Target, a zinc-finger domain-containing protein from an Acidobacteriota bacterium (possibly one domain of it): MPDPKRRKDIKEKEFLGFAKSYLSEAFPNPQRNGCPRDSELTRMAEHPNETAHASVSQHLTRCSPCFNRYMELLAELKTRKAK
Starting binder, a nanobody: QVQLVESGGGLVQAGDSLRLSCAASGRTFSGSDMGWFRQALGKEREFVAVINWNGSKTYYTDSVKGRFTISRDNAKNTVYLQMNSLKPEDTAVYYCARLVIFIFSYYGDIEYYVYWGQGTQVTVSS

Residues are numbered sequentially along each chain shown, not by an antibody scheme. Every structure and every binding outcome here is computed; none has been measured.

The modelled site on the target is mostly helical. It offers a greasy surface that includes Phe15, Leu16, Phe18, Ala19, Tyr22, Leu23 and Phe67, along with a basic loop that includes Arg7 and Lys8. In the starting binder, CDR3 supplies much of the contact: Ile110 rests on Ala19, Lys20 and Leu23, Tyr112 meets Arg7, Glu12, Phe15 and Leu16, and Glu111 forms a salt bridge with Arg7. In CDR1, Asp33 hydrogen-bonds to Tyr22. In CDR2, Tyr59 lies on Phe18 and Tyr22.

Each trial alters the working design, meaning the best binder so far. Substitutions are carried forward only when the whole variant is predicted to bind better.

Trial 1

If you tried Asp33→Gly + Ile110→Ser + Glu111→Tyr + Tyr112→Ser in the binder, what outcome for binding would you anticipate?

Result: A large decline is predicted, so the working design stays as it was. The old side chains give a hydrogen bond to the target's Tyr22 (Asp33), greasy contact with Ala19 and Leu23 (Ile110), a salt bridge to Arg7 (Glu111) and broad contact around Phe15 (Tyr112). The variant has no reliable modelled placement, so its new contacts cannot be read. Glycine and serine are probably too small to replace what is removed, though the four changes are not separated.

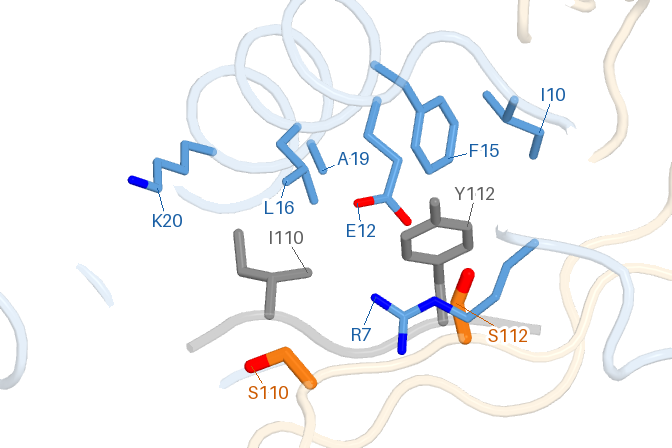
Close-up of Tyr112→Ser and Ile110→Ser, the variant laid onto the earlier design's pose, with the old side chains gray, the new ones orange and target residues such as Arg7, Glu12 and Phe15 blue. In every panel, a dashed line is a polar contact in that particular model; only those that persist from model to model count as bonds in the text.

Trial 2

For binding to the target, is the Ile101→Phe + Phe102→Tyr + Ile110→Leu variant an upgrade or a downgrade?

Result: A downgrade, by prediction, and the working design is unchanged. All three positions are in CDR3. Ile101 grazes the target's Phe18, Tyr22, Leu23 and Thr61, Phe102 grazes Thr61, and Ile110 sits firmly on Ala19, Lys20 and Leu23. The variant's pose is too uncertain to interpret. Since the new side chains are also bulky and largely greasy, the contacts do not explain the loss.

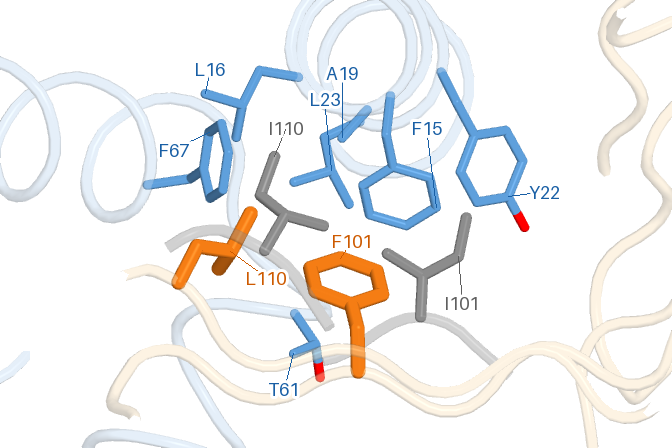
Close-up of Ile110→Leu and Ile101→Phe near the target's Phe15, Ala19, Tyr22 and Leu23.

Trial 3

Does the Tyr106→Ala + Tyr107→Arg + Glu111→Phe variant lose affinity for the target?

Result: Yes, affinity is predicted to be lost, and the working design stands. In CDR3, Tyr106 covers the target's Pro48, Tyr107 lightly touches Leu74 and Lys78, and Glu111 pairs with Arg7. No dependable pose shows what replaces them. One likely cost is the salt bridge, since phenylalanine has no charge to offer Arg7, but the three substitutions came together.

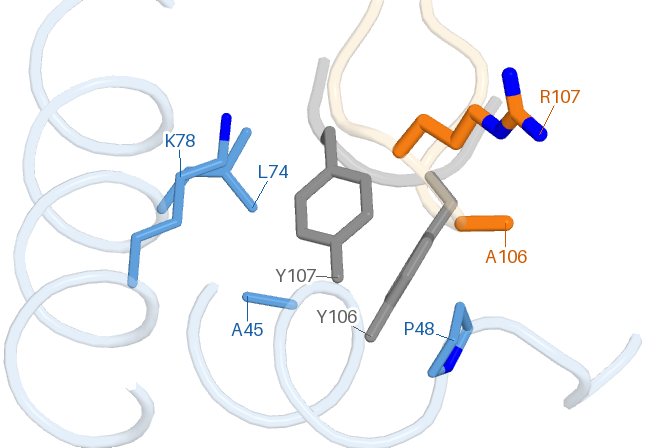
Close-up of Tyr106→Ala and Tyr107→Arg near the target's Pro48, Leu74 and Lys78.

Trial 4

If you tried Ile110→Leu alone in the binder, what outcome for binding would you anticipate?

Result: A large decline is predicted, so isoleucine stays. In the working design, Ile110 of CDR3 rests on the target's Ala19, Lys20 and Leu23. The leucine variant gives no trustworthy pose to compare. The two side chains are equally greasy and have the same number of atoms, so the contacts offer no explanation for so large an effect.

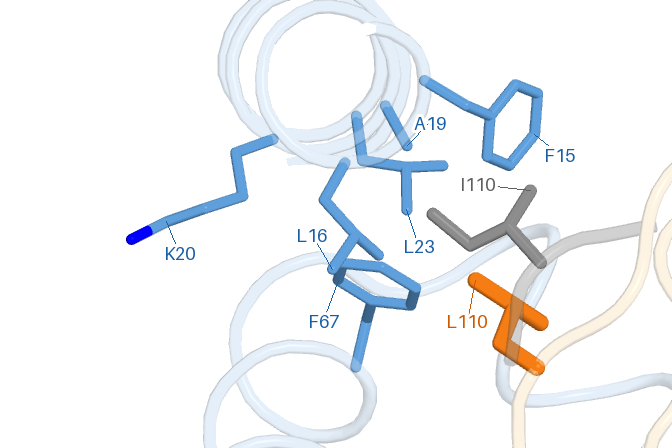
Close-up of Ile110→Leu near the target's Leu16, Ala19, Leu23 and Phe67.

Trial 5

For binding to the target, is the Ser105→Asp + Tyr113→Glu + Val114→Ile variant an upgrade or a downgrade?

Result: A predicted upgrade, and all three CDR3 substitutions join the working design. Ser105 had no steady partner, whereas Asp105 meets the target's His53 and Ala54. Tyr113 gives up Pro4, and Glu113 finds nothing steady in return. Val114 only brushed the target, while Ile114 settles on Phe15, perhaps because it is slightly larger. Elsewhere, the binder's Glu46 gains a salt bridge with Lys11, while Phe47 leaves Phe15. The credit cannot be divided.

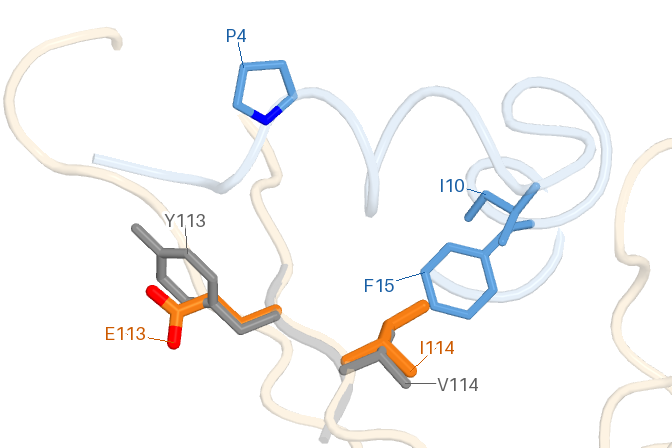
Close-up of Val114→Ile and Tyr113→Glu near the target's Pro4, Ile10 and Phe15.

Trial 6

Does the Ile103→Gln + Asp105→Ser + Tyr106→Asn + Ile110→Asp variant lose affinity for the target?

Result: Yes, a large loss is predicted, and none of these CDR3 changes is kept. Ile103 had lain against the target's Ser57, Leu60 and Phe67, and Ile110 against Lys20, Leu23 and Phe67. Asp105 met His53 and Ala54, and Tyr106 met Asn49. The new pose is unreliable. Polar glutamine and charged aspartate are probably poor company for Leu23, Leu60 and Phe67, although no single change is isolated.

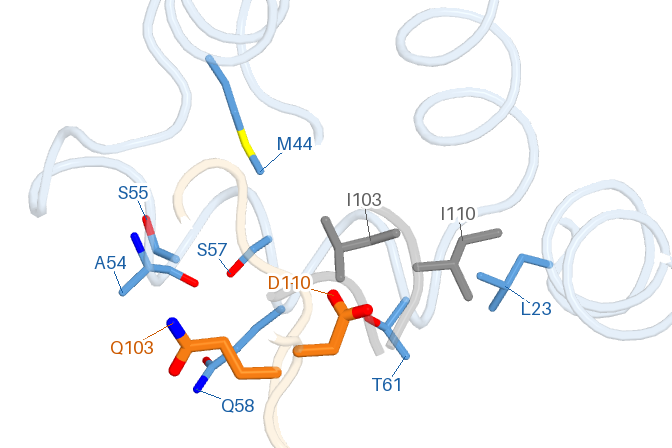
Close-up of Ile110→Asp and Ile103→Gln, the variant laid onto the earlier design's pose, near the target's Leu23, Met44 and Ser57.

Trial 7

If you tried Lys57→Ile + Tyr59→Ser + Asp105→Met in the binder, what outcome for binding would you anticipate?

Result: A decline is predicted, and the working design is retained. In CDR2, Ile57 keeps the target's Ala26 and adds Tyr22. Tyr59, however, had spanned Phe18, Tyr22 and Glu25, with a hydrogen bond to Glu25, and Ser59 holds only Phe18, probably because it is so much smaller. In CDR3, Met105 leaves His53 and Ala54 and merely grazes Pro48. The combination hides each share of the loss.

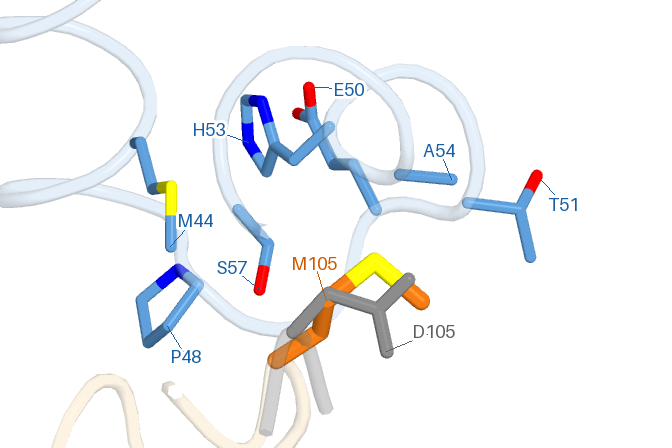
Close-up of Asp105→Met near the target's Pro48, His53 and Ala54.

Trial 8

For binding to the target, is the Tyr59→Gln + Tyr107→Gln + Tyr115→Arg variant an upgrade or a downgrade?

Result: A downgrade is predicted, so the three tyrosines remain. In CDR2, Gln59 keeps the target's Phe18 but loses Tyr22 and Glu25, perhaps for want of an aromatic ring. In CDR3, residue 107 trades a light touch on Pro48 for one on Leu74 and Lys78, and Arg115 gives up a faint contact with Arg6. The backbone of Ile103 gains a hydrogen bond to Ser57, evidently not enough to compensate.

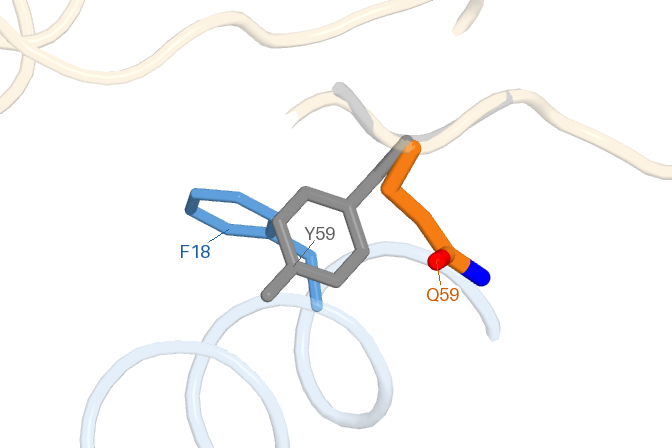
Close-up of Tyr59→Gln, the old binder laid onto the new pose, near the target's Phe18.

Trial 9

Does the Ile101→Phe variant lose affinity for the target?

Result: No, it is predicted to gain affinity, and Phe101 enters the working design. Ile101 of CDR3 touched the target's Phe18, Ala19, Tyr22 and Leu23. Phe101 gives up Phe18 but takes in Phe15 and Thr61, and its larger aromatic side chain probably suits this greasy patch. Nearby, Asp33 gains a salt bridge with Arg62, and the side chain of Asn52 hydrogen-bonds to the backbone of Ala26. Here the substitution stands alone, so the gain follows from it.

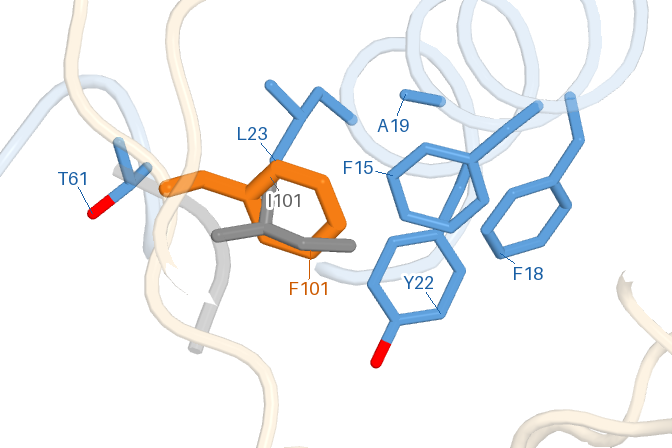
Close-up of Ile101→Phe near the target's Phe15, Phe18, Tyr22 and Thr61.

Trial 10

If you tried Phe101→Val + Asp105→Met + Ile110→Trp in the binder, what outcome for binding would you anticipate?

Result: A large decline is predicted, and the working design keeps its residues. Val101 only skims the target's Leu23 and Thr61, probably because it is too small to cover what Phe101 did. Met105 exchanges Pro48 for Tyr70 and Leu74, and Trp110 gives up Ala19 while adding Leu16 and Phe67. These new contacts do not rescue the variant. Asn52 also loses its hydrogen bond to Ala26.

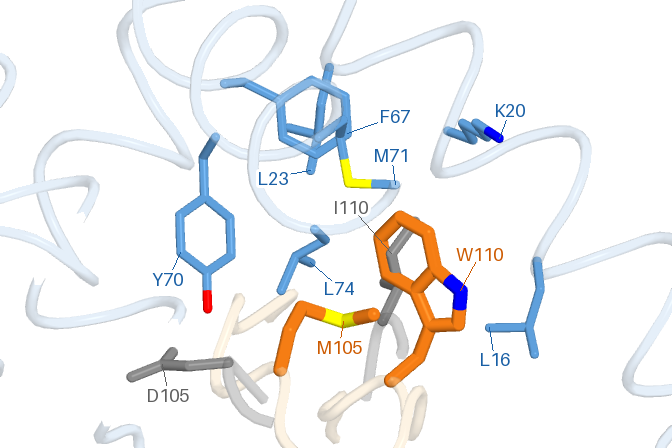
Close-up of Ile110→Trp and Asp105→Met near the target's Leu16, Phe67, Tyr70 and Leu74.

Trial 11

For binding to the target, is the Asp33→Glu + Tyr59→Phe + Asp105→Tyr + Tyr115→Asp variant an upgrade or a downgrade?

Result: The prediction is a downgrade, so nothing is carried forward. Glu33 keeps the hydrogen bond to the target's Tyr22 but loses the salt bridge with Arg62, perhaps because its longer side chain places the charge differently. Phe59 keeps Phe18 and Tyr22 but drops Ala26. Tyr105 leaves Pro48 for a faint touch on Tyr70, and Asp115 loses its slight contact with Pro4. The four effects cannot be separated.

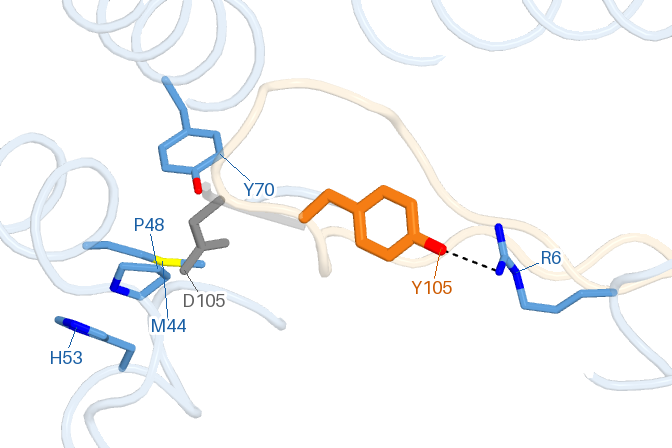
Close-up of Asp105→Tyr near the target's Pro48, His53 and Tyr70.

Trial 12

Does the Trp53→Tyr + Lys57→Ser + Phe104→Ser variant lose affinity for the target?

Result: No, a gain is predicted, and all three substitutions are kept. In CDR2, Tyr53 holds the target's Phe27 and adds Arg62. Ser57 stays on Ala26, and its small polar side chain now hydrogen-bonds to that residue's backbone, a plausible part of the benefit. In CDR3, Phe104 had no steady contact and Ser104 just grazes Pro48. Ile103 gains Met44 and Ser57, while Thr61 loses a hydrogen bond to Glu14. The credit is shared.

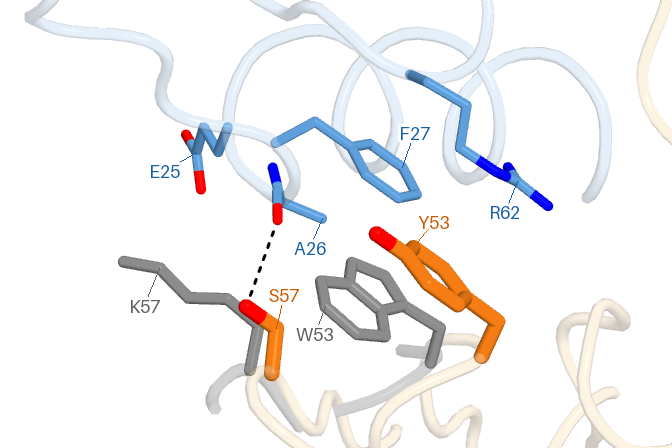
Close-up of Lys57→Ser and Trp53→Tyr near the target's Ala26, Phe27 and Arg62.

Trial 13

If you tried Phe102→Tyr + Asp109→Glu + Ile110→Leu in the binder, what outcome for binding would you anticipate?

Result: Essentially no change is predicted, and the working design stays as it was. In CDR3, Tyr102 gains a hydrogen bond to the target's Lys5, and Leu110 adds Ala19 and Phe67 to Lys20 and Leu23. Against that, Glu109 keeps its salt bridge with Lys78 but loses Leu74, and Ile103 comes away from Ser57. Gains and losses may simply offset each other.

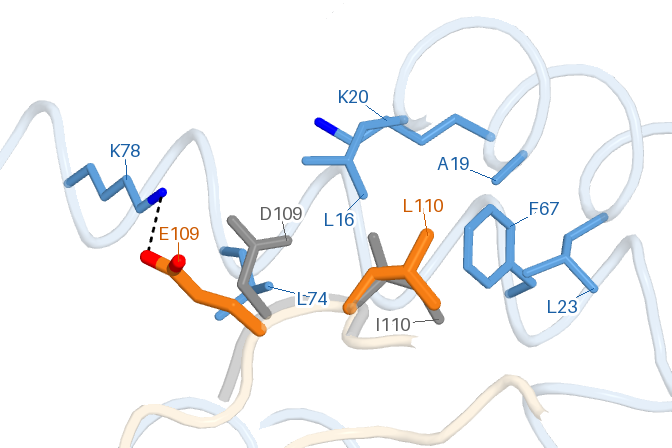
Close-up of Ile110→Leu and Asp109→Glu near the target's Ala19, Phe67, Leu74 and Lys78.

Trial 14

For binding to the target, is the Thr58→Ser + Leu99→Ile + Ile110→Leu + Glu111→Asp variant an upgrade or a downgrade?

Result: An upgrade is predicted, and all four substitutions join the working design. Residue 58, in CDR2, has no steady contact before or after. In CDR3, Ile99 firms up a light touch on the target's Phe15, and Leu110 adds Leu16, Ala19 and Phe67. Asp111 forms a salt bridge with Arg7 that Glu111 was no longer making, and this pairing of opposite charges probably helps. No one change can claim the gain.

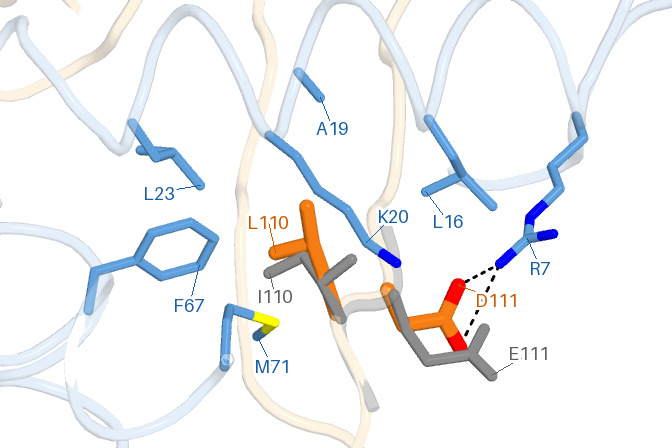
Close-up of Ile110→Leu and Glu111→Asp near the target's Arg7, Leu16, Ala19 and Phe67.

Trial 15

Does the Tyr112→Leu variant lose affinity for the target?

Result: Yes, affinity is predicted to be lost, so Tyr112 stays. This CDR3 tyrosine touches the target's Arg7, Ile10, Glu12, Phe15 and Leu16, with a hydrogen bond to Glu12 and another from its backbone to Arg7. Leu112 keeps only Phe15 and Leu16. Leucine is greasy enough for those two, but it has no hydroxyl group to hydrogen-bond with Glu12, a likely part of the cost.

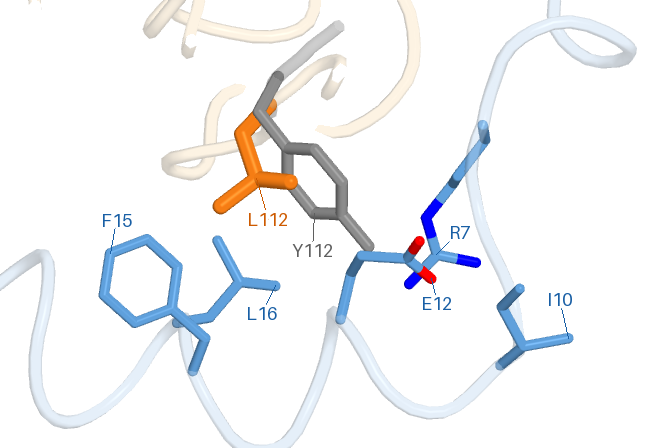
Close-up of Tyr112→Leu near the target's Arg7, Glu12, Phe15 and Leu16.

Trial 16

If you tried Ile103→Tyr + Tyr107→Phe + Tyr112→Thr in the binder, what outcome for binding would you anticipate?

Result: A large decline is predicted, and the working design is unchanged. Tyr103 keeps the target's Met44, Ser57, Leu60 and Tyr70, but its backbone loses a hydrogen bond to Ser57. Phe107 makes only light contacts, as Tyr107 did. Thr112 retains Phe15 alone and forfeits both hydrogen bonds, probably because it is too small to fill tyrosine's place. The three changes remain entangled.

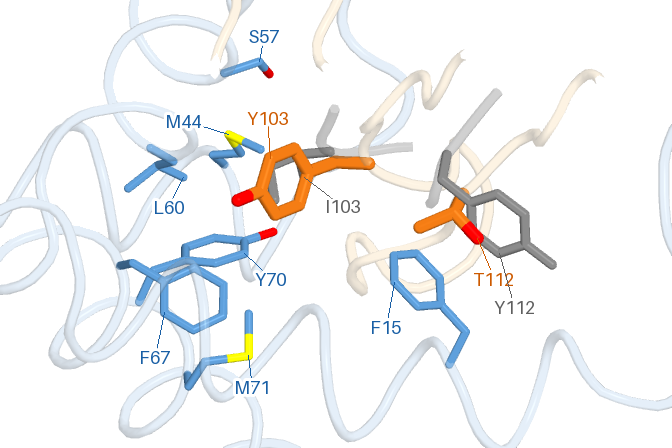
Close-up of Ile103→Tyr and Tyr112→Thr near the target's Phe15, Met44, Ser57 and Tyr70.

Trial 17

For binding to the target, is the Phe101→Ile variant an upgrade or a downgrade?

Result: A downgrade is predicted, and Phe101 is retained. Ile101 still reaches the target's Ala19, Tyr22 and Leu23 but loses Phe15 and Thr61, consistent with its smaller, non-aromatic side chain. Hydrogen bonds also disappear nearby: Asn52 loses those to Tyr22 and Ala26, and the backbone of Ile103 loses the one to Ser57.

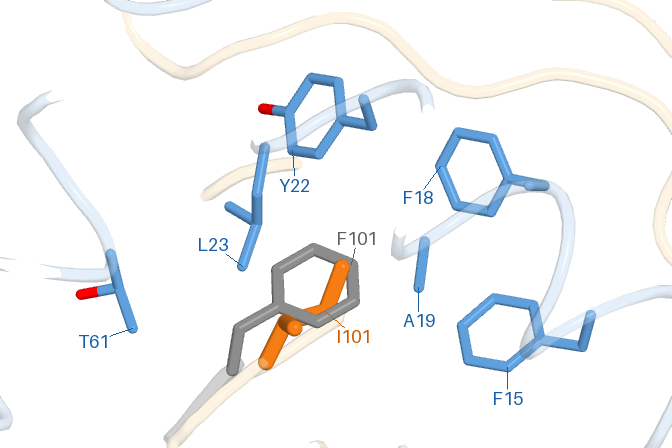
Close-up of Phe101→Ile near the target's Phe15, Ala19, Tyr22 and Thr61.

Trial 18

Does the Val50→Glu + Phe101→Leu + Ser104→Asp variant lose affinity for the target?

Result: Yes, a loss is predicted, and the working design holds. The direct contacts barely shift: Glu50 stays on the target's Tyr22, Leu101 loses only Thr61, and Asp104 grazes Pro48 as Ser104 did. The clearer losses are nearby, where Ile99 leaves Phe15 and the backbones of Asn52 and Ile103 lose hydrogen bonds to Tyr22 and Ser57. Which substitution causes them is unresolved.

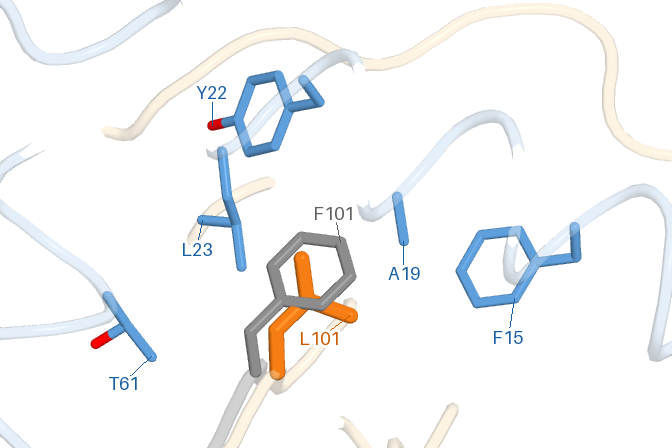
Close-up of Phe101→Leu near the target's Phe15, Ala19, Leu23 and Thr61.

What the target wants

The best design overall is the working design as it stood after trial 14, predicted to bind far better than the starting binder: QVQLVESGGGLVQAGDSLRLSCAASGRTFSGSDMGWFRQALGKEREFVAVINYNGSSSYYTDSVKGRFTISRDNAKNTVYLQMNSLKPEDTAVYYCARIVFFISDYYGDLDYEIYWGQGTQVTVSS

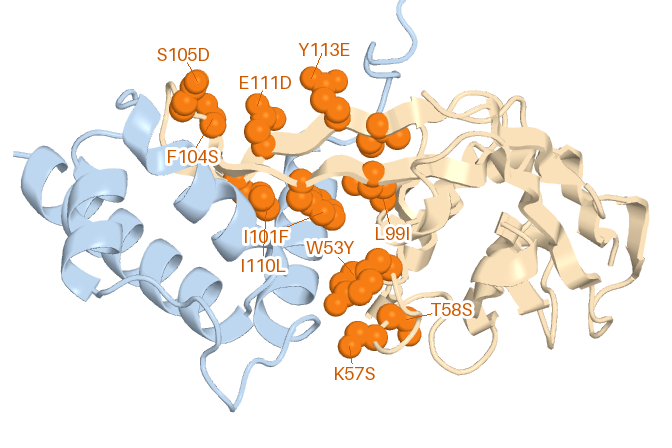
The whole final complex, with the target pale blue, the binder pale orange and the side chains that differ from the start shown as orange spheres.

The clearest lessons come from single substitutions. At 101, the predictions favor phenylalanine: replacing isoleucine with it helps, and reversing that hurts. Valine and leucine also sit in losing combinations. At 112 they favor tyrosine, which combines greasy contact with a hydrogen bond to the target's Glu12. Leucine alone is worse, and serine and threonine appear only in variants that fare far worse.

Other lessons keep their doubt, because edits came together. Position 103 seems to want isoleucine against Met44, Leu60 and Tyr70, and position 59 a tyrosine over Phe18 and Tyr22. Position 111 seems to want an acid facing Arg7, and Asp33 appears well matched to Tyr22 and Arg62. Small, polar Ser57 suits the backbone of Ala26. At 105, aspartate arrived with a gain, and every replacement tried came with a loss.

Position 110 calls for a greasy side chain, but its best form depends on context: leucine alone hurts the starting binder badly, yet belongs to the best design.

The predictions therefore favor large greasy or aromatic side chains over the helical patch and acids beside the basic residues. They advise against shrinking the central CDR3 contacts or placing polar groups among them.